# Designing an antibody against an HxlR family regulator

The binder covers a stretch of helices, strands and connecting loops on an HxlR family transcriptional regulator from Actinomycetes. This surface is rich in acidic side chains, with hydrophobic patches among them. Every structure and outcome here comes from structure prediction, with no binding measured.

Target: MVTKQFEGLPEDADLRRADSLAREIFSDIANKWALLIIEALSERTLRFNELRTEVQGISHKMLTQNLRMLERNGLVEREVYPTVPPRVEYTLTEPGQGLRATVDAMCDWTQRYLRDIEAARRR

Starting antibody Fv: VH: QVQLKESGPGILQPSQTLSLTCSFSGFSSKLSSTIVSWIRQPSGKGLEWLAHILFENKKSYNPSLKSRLKISKDTSNNQVFLKITSVDTADTATYYCVQIQRQYWGQGTSVTVSS VL: DIVLTQSPGSLAVSLGQRATISCRASESVYSLFGARFHWYQQKPGQPPKLLIYRARFRDSGIPDRFSGSGSRTDFTLTINPVEADDVATYYCQQSEGFIYTFGAGTKLEIK

A model of the two together, with the target as the first chain:
């Protein structure tokens, strides 16, 4: 527990719910598209087509599916403005920014052990 | 549509605490999910980042100034605050607040620390 | 801290020609998913305006004559062709580790 917590200490039942939820979220985001979308939104609020441009190779279908999943998990906020045509924007939420920090740590880990990882993968 | 406005004391004496306020107006994303930064610029010189805040437990400070800086956010009043303690003449600058994700910049507030 | 060394400090370019501005980072700013490296334009009396984010993406409304390139520690802003409206100071900026630093700036003038 390295981040500031809610009030008081978690109960055992709360810890079990958090563990189960963590496994579900990690399963949902354990794909290259979700991680690339999180990085693209790390410092920018973007529209759908801007995200498609930044996440090279993603299809419309895959972007839609991943944005819905990220929104469902509370990691991305979708905001619709009543313009003509309607403007839809995507922003990382507070939990989404927390997950961004975890992704950064994974990237640092990969860079630190790059040679070892590459050697292992070649076998 | 979104406007940011900085306000501050204009003129201070050395050793005082500089208190700056960034006020959001207009219609935009919730302040609770926005990244707000403070950036300053001495007259005729470059840009220096001071701090940013997303939420009360997610802040970053310029390491060379960290001991003198405090940033905070009041989401109910749509305001972000920056305090700089123990000011001297090197703190004379235009101070900007910035909403990073959409690149909304205030017009800046001038602060002079006179001897 | 990641220090950004921007060069040149100033340059004068004829209208219609190409301007090139370089920025070198003291440490890599490249993440697995791209660079956390950005370019800003500032005209006198105005706040800075984002031009290029994540090394190569133009912000909304930025003309095609602005382009960014580079990786790891070496980054370049190219303006081609230069127009009169481009007279400004240009800053590079990095955002690695939730800590932002700026280059010292490059003043572009028309000769």
């Amino acid at each position: 527990m390295v981040t500031k917590q809610f009030e008081g200490l978690p109960e055992d039942a709360d810890l079990r719910r958090a563990d189960s939820l963590a496994r579900e979220i990690f399963s949902d985001i354990a794909n290259k598209w979700a991680l690339l979308i999180i990085e693209a939104l790390s410092e920018r609020t973007l529209r759908f087509n801007e995200l498609r441009t930044e996440v090279q190779g993603i299809s419309h279908k895959m972007l839609t599916q991943n944005l819905r999943m990220l929104e469902r998990n509370g990691l991305v906020e979708r905001e619709v403005y009543p313009t003509v045509p309607p403007r839809v924007e995507y922003t990382l939420t507070e939990p989404g920014q927390g997950l961004r920090a975890t992704v950064d740590a994974m990237c640092d880990w990969t860079q630190r052990y790059l040679r070892d990882i590459e050697a292992a993968r070649r076998r | 549509q979104v406007q940011l406005k900085e306000s501050g004391p204009g003129i201070l004496q050395p050793s005082q605490t500089l208190s700056l306020t960034c006020s959001f107006s207009g219609f935009s994303s919730k302040l609770s999910s926005t990244i707000v930064s403070w950036i300053r610029q001495p007259s005729g010189k470059g840009l220096e980042w001071l701090a940013h805040i997303l939420f009360e437990n997610k802040k970053s400070y310029n390491p060379s100034l960290k001991s003198r800086l405090k940033i905070s956010k009041d989401t109910s009043n749509n305001q972000v605050f920056l305090k700089i303690t123990s000011v001297d003449t090197a703190d004379t600058a235009t101070y900007y607040c910035v909403q990073i994700q959409r690149q909304y910049w205030g017009q800046g507030t001038s602060v002079t620390v006179s001897s | 801290d990641i220090v950004l060394t921007q060069s040149p400090g100033s340059l004068a370019v004829s209208l219609g020609q190409r301007a090139t501005i370089s920025c070198r980072a003291s440490e890599s700013v490249y993440s697995l998913f791209g660079a956390r490296f950005h370019w800003y334009q500032q005209k006198p009396g105005q706040p800075p305006k984002l031009l290029i984010y994540r090394a190569r993406f133009r912000d909304s409304g930025i003309p095609d004559r602005f382009s960014g390139s580079g990786s790891r520690t070496d980054f370049t802003l190219t303006i081609n062709p230069v127009e009169a409206d481009d007279v400004a100071t240009y800053y590079c900026q990095q955002s690695e580790g939730f800590i932002y630093t700026f280059g010292a700036g490059t003043k572009l003038e028309i000769k």

Binder residues carry H: (heavy chain) or L: (light chain), and target residues have no prefix. Numbering is sequential along each chain. Each variant is made from, and compared with, the best design so far.

## H:R102S/L:F98E

H:R102, in CDR-H3, packs against T45, hydrogen-bonds to Y81 and forms a salt bridge with E89. L:F98, in CDR-L3, grazes R100. Should this pair be avoided?

Prediction: Yes, binding drops. Serine only brushes T45, while glutamate still just grazes R100. Losing arginine's reach and charge is a likely cause.

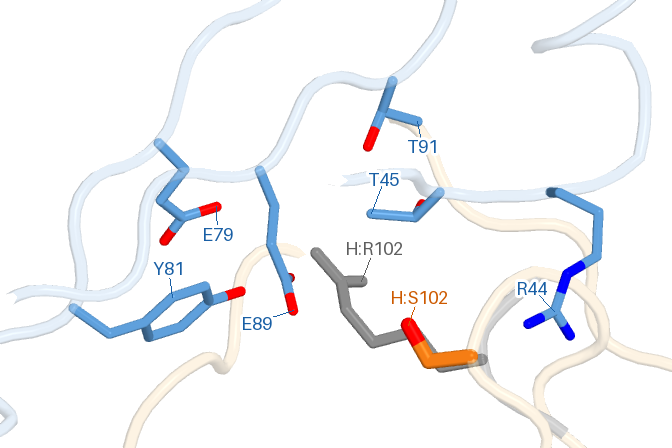
H:R102S near T45, Y81 and E89, with the old side chain gray, the new one orange and target residues blue. Throughout, dashed lines are the polar contacts of just the one model drawn; a bond that most other predictions lack is treated as absent in the text.

## H:S33D/L:S95L

H:S33 (CDR-H1) hydrogen-bonds to E77, and L:S95 (CDR-L3) to E43. Does this variant bind more tightly or more loosely?

Prediction: Far more loosely. The complex cannot be modelled reliably, so new contacts are unknown. Aspartate may repel E77, and leucine's side chain cannot hydrogen-bond to E43.

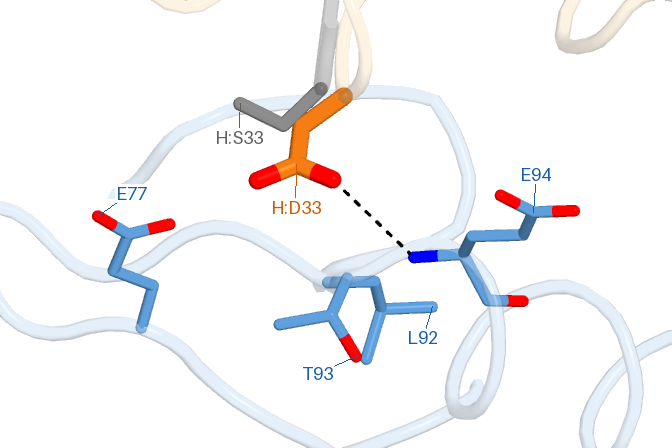
H:S33D near E77, T93 and E94.

## H:Q101N/L:Y30F

H:Q101 (CDR-H3) lies along E43, R44 and T45, bonding to the last two through its backbone. L:Y30 (CDR-L1) makes a backbone hydrogen bond to Q111. What is the verdict?

Prediction: Neutral. Asparagine packs less but keeps the backbone bonds, which probably matter more. Phenylalanine rests against Q111.

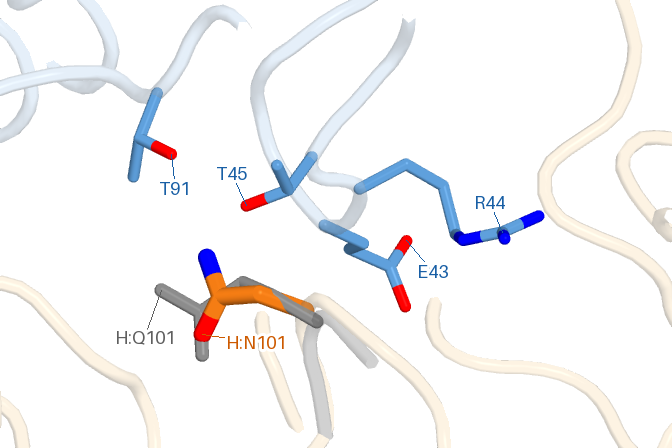
H:Q101N near E43, R44 and T45.

## H:N57Q/L:R54S

H:N57 (CDR-H2) brushes E94, and L:R54 (CDR-L2) forms a salt bridge with E54. Is this variant a weaker or stronger partner?

Prediction: Weaker, it appears. Glutamine makes no lasting contact and serine hardly reaches E54. The missing charge pair is the likelier cause.

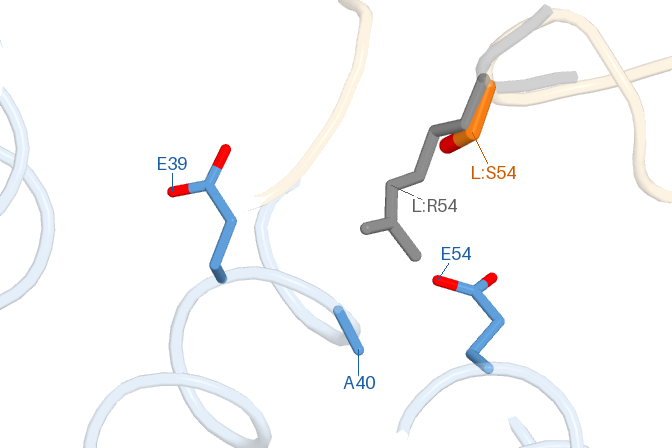
L:R54S near E39, A40 and E54.

## H:S33N/H:K58L

H:S33 hydrogen-bonds to E77, while H:K58 (CDR-H2) has no stable contact. Should these replacements be avoided?

Prediction: No, they boost binding, and both are carried forward. Asparagine keeps the E77 bond and leucine lightly touches Q97. These small differences do not explain the gain.

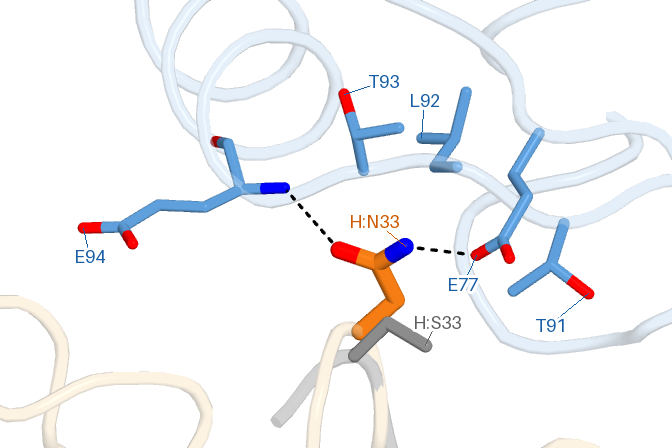
H:S33N near E77, T93 and E94.

## H:S28E/H:R102K

H:S28 (CDR-H1) has no stable contact. H:R102 now pairs with both E79 and E89, besides contacting T45 and Y81. Is binding tighter or looser?

Prediction: Neither; it is about the same. Glutamate finds no partner, and lysine keeps all but the E79 bridge, suggesting that either long, positive side chain serves.

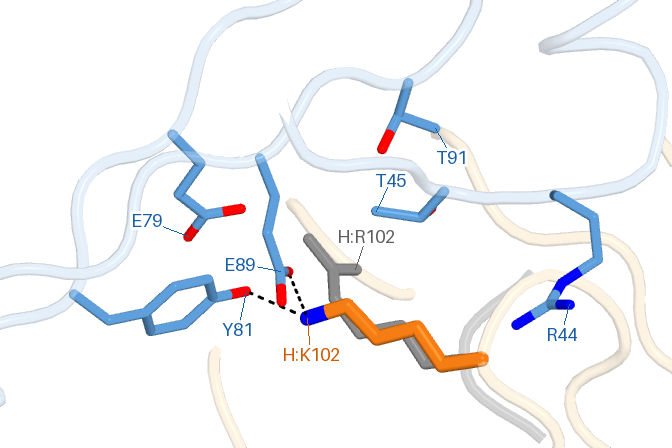
H:R102K near T45, E79, Y81 and E89.

## L:F33Y/L:D59G

L:F33 (CDR-L1) lies against L35, L36, E39, V103 and C107. L:D59 (CDR-L2) forms a salt bridge with R44. What is the verdict?

Prediction: Neutral. Tyrosine retains only L36, and glycine loses the bridge. Those contacts may be dispensable, though why is unclear.

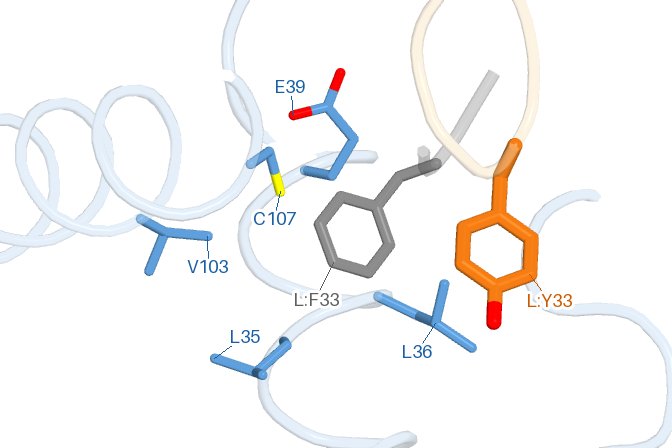
L:F33Y near L35, L36, V103 and C107.

## H:F55N/L:S31R

H:F55 (CDR-H2) rests on T93, E94 and Q97, while L:S31 (CDR-L1) grazes E39. Does this pair make a weaker or stronger partner?

Prediction: Stronger, it appears, and both replacements are kept. Asparagine hydrogen-bonds to E94. Arginine packs against D104, bonds to its backbone and forms a salt bridge with D108. Both plausibly suit these acidic helices, and their effects cannot be separated.

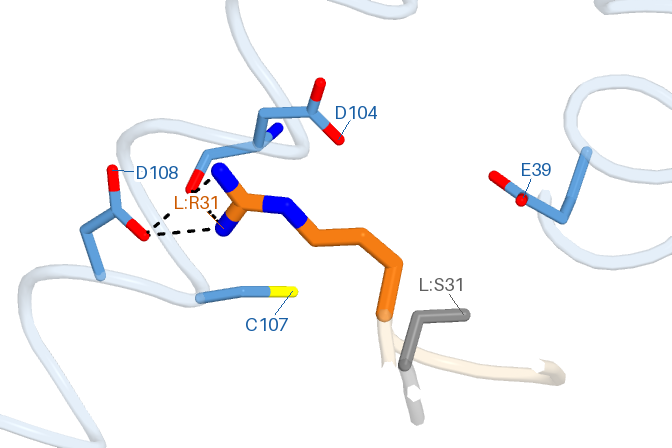
L:S31R near D104, C107 and D108.

## L:R36G/L:Y53R

L:R36 (CDR-L1) forms salt bridges with E39 and D104, despite the like charge of nearby R100. Framework residue L:Y53 packs against R44 and E54 and hydrogen-bonds to E54. Should this pair be avoided?

Prediction: Yes, binding falls. Glycine loses both bridges. The new arginine pairs with E54 but sits against positively charged R44. Either replacement could be costly.

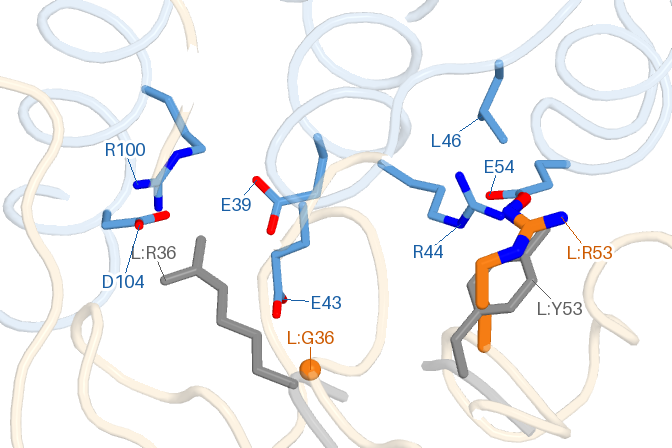
L:R36G and L:Y53R near E39, R44, E54 and D104.

## H:F27I/L:R36N

H:F27 (CDR-H1) rests against Y81, and L:R36 bridges E39 and D104. Does this variant hold more tightly or more loosely?

Prediction: More loosely. Neither new residue keeps a stable contact, and L:Y53 lets go of E54. Asparagine is probably too short and lacks the charge to span the two acids, though losing the aromatic contact may contribute.

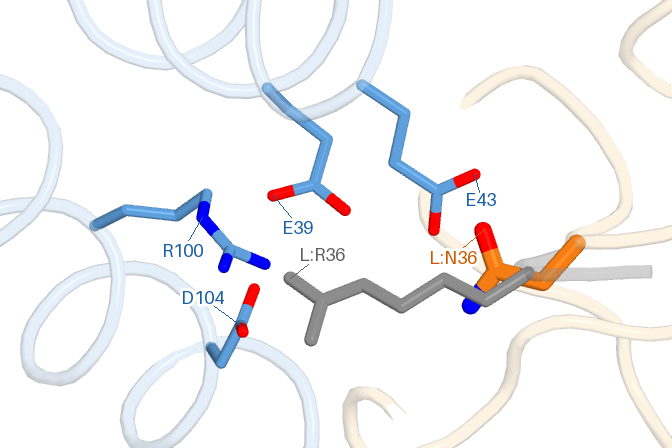
L:R36N near E39, R100 and D104.

## L:R36H/L:Y53R

The starting point is again L:R36 between E39 and D104, and L:Y53 against R44 and E54. What is the verdict with histidine?

Prediction: Detrimental. Histidine only skims E39, while the new arginine again pairs with E54 beside R44. Every variant lacking L:R36 fares worse, which points to its salt bridges, although it is never replaced alone.

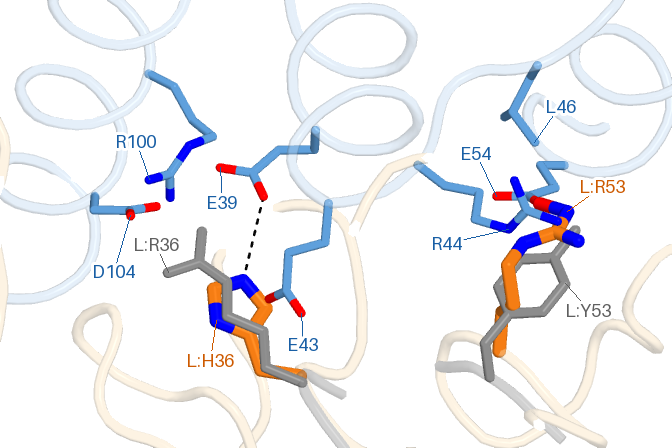
L:R36H and L:Y53R near E39, R44, E54 and D104.

## H:I35V/L:Y53H

H:I35 (CDR-H1) lightly touches S42 and Q97, while L:Y53 contacts R44 and E54. Is the partnership weaker or stronger?

Prediction: Apparently neither. Valine loses its faint contacts. Histidine preserves the R44 packing and E54 hydrogen bond, so a smaller polar ring seems sufficient.

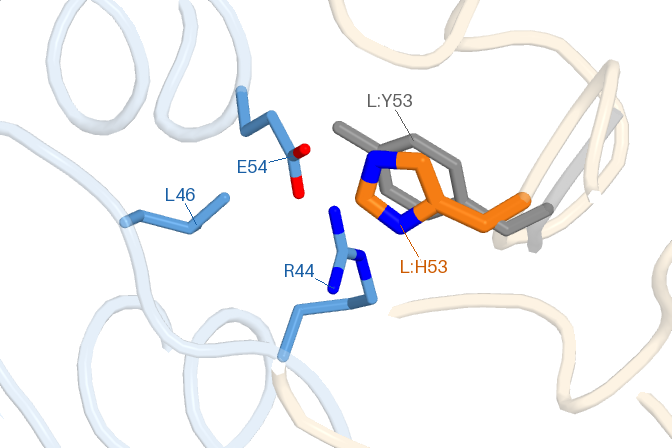
L:Y53H near R44, L46 and E54.

## H:S28I/H:I100A

H:S28 now lies against Y81, and H:I100 (CDR-H3) grazes E43. Should these replacements be avoided?

Prediction: Not necessarily; they are neutral. The new isoleucine loses Y81 and alanine still grazes E43, suggesting that neither original contact contributes much.

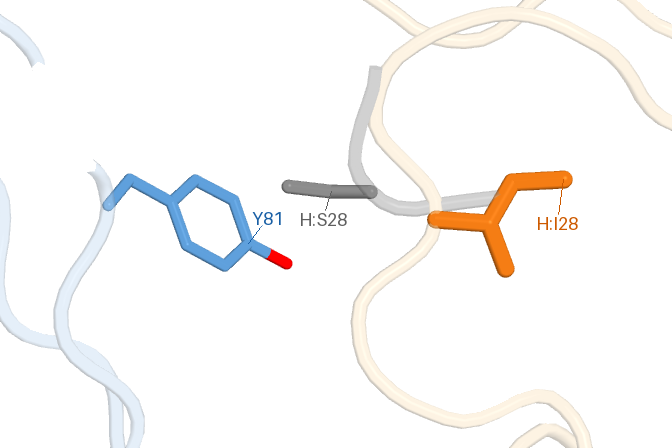
H:S28I near Y81.

## H:I100L/L:G34M

H:I100 only brushes E43, and L:G34 (CDR-L1) has no lasting contact. Is binding tighter or looser?

Prediction: Tighter, and both replacements are carried forward. Leucine still only brushes E43, but methionine settles against L36, E39, A40 and V55. L:R54 also gains a bond to the E39 backbone. Filling this largely hydrophobic patch is the likeliest reason, though methionine is not tested alone.

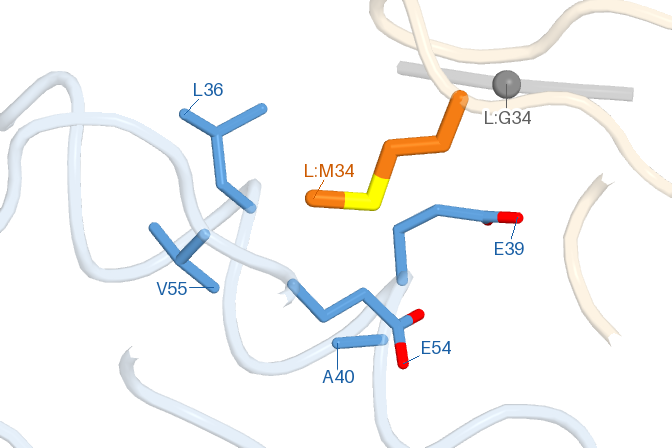
L:G34M near L36, E39, A40 and V55.

## H:N33H/H:R102K

H:N33 now packs against T93 and hydrogen-bonds to E77 and the E94 backbone. H:R102 contacts T45, E79, Y81 and E89. What is the verdict?

Prediction: Neutral. Histidine and lysine reproduce all these contacts, presumably because they offer similar hydrogen-bond donors and lysine keeps the charge.

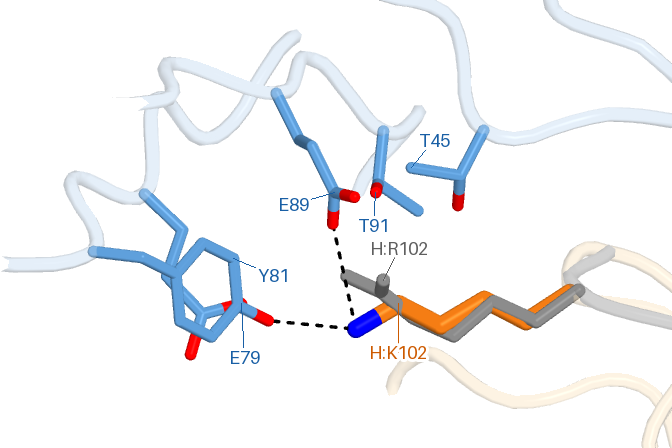
H:R102K near T45, E79, Y81 and E89.

## H:N33S/H:L58I

H:N33 engages E77, T93 and E94, while H:L58 now packs against Q97. Is this variant a weaker or stronger partner?

Prediction: Apparently neither. Serine keeps only the E77 bond, and isoleucine skims E94, Q97 and G98. This hints that the earlier H:S33N/H:K58L gain owes more to replacing lysine, although the surrounding design has since changed.

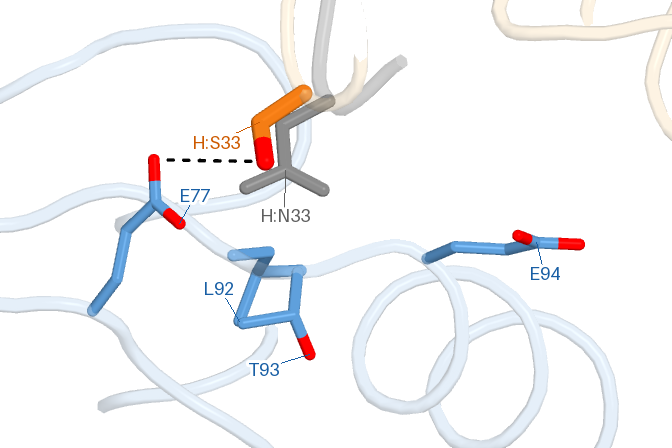
H:N33S near E77, T93 and E94.

## H:R102M/L:L32I

H:R102 lies against T45 and bonds to E79, Y81 and E89. L:L32 (CDR-L1) packs against L35 and C107. Should this pair be avoided?

Prediction: Yes, binding drops. Methionine keeps only T45, and H:K30 loses its salt bridge with E77. Isoleucine still packs, now against L36, V103 and C107. Given the serine and lysine variants, losing the positive charge at H:R102 is the probable cause.

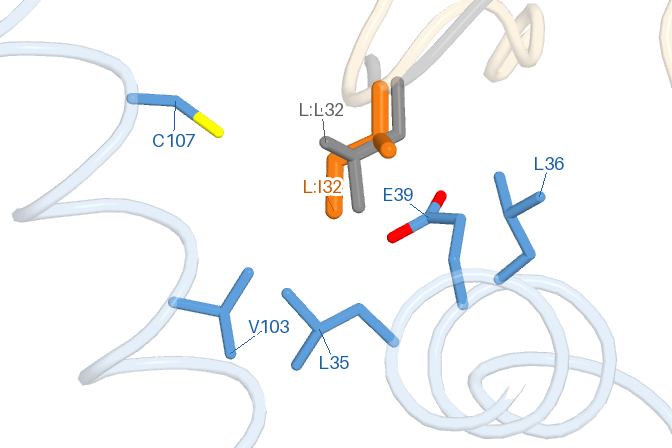
L:L32I near L35, L36, V103 and C107.

## What this target wants from a binder

The best design overall combines H:S33N/H:F55N/H:K58L/H:I100L with L:S31R/L:G34M. It has a confidently modelled interface and is predicted to bind far better than the starting antibody.

Final design: VH: QVQLKESGPGILQPSQTLSLTCSFSGFSSKLSNTIVSWIRQPSGKGLEWLAHILNENLKSYNPSLKSRLKISKDTSNNQVFLKITSVDTADTATYYCVQLQRQYWGQGTSVTVSS VL: DIVLTQSPGSLAVSLGQRATISCRASESVYRLFMARFHWYQQKPGQPPKLLIYRARFRDSGIPDRFSGSGSRTDFTLTINPVEADDVATYYCQQSEGFIYTFGAGTKLEIK

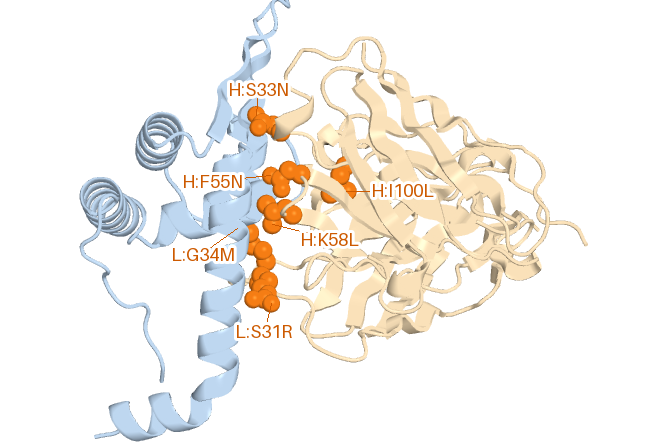
The whole final complex, with the target pale blue, the binder pale orange and side chains that differ from the start as orange spheres.

Since replacements come in pairs, individual roles remain inferences. The predictions chiefly favor long, positive side chains facing the target's acids: arginine or lysine at H:102 for E79 and E89, and arginine at L:36 for E39 and D104, at L:54 for E54, and at L:31 for D108.

They also favor uncharged hydrogen-bond donors: asparagine, histidine or serine at H:33 for E77, asparagine at H:55 for E94, and serine at L:95 for E43. H:101 appears to work mainly through its backbone. Hydrophobic side chains suit L:34, where methionine covers L36, A40 and V55, and H:58 beside Q97.

The predictions argue against removing the positive charge at H:102, L:36 or L:54, and against combining aspartate at H:33 with leucine at L:95. Arginine at L:53, beside R44, is also suspect, whereas tyrosine and histidine both appear acceptable there.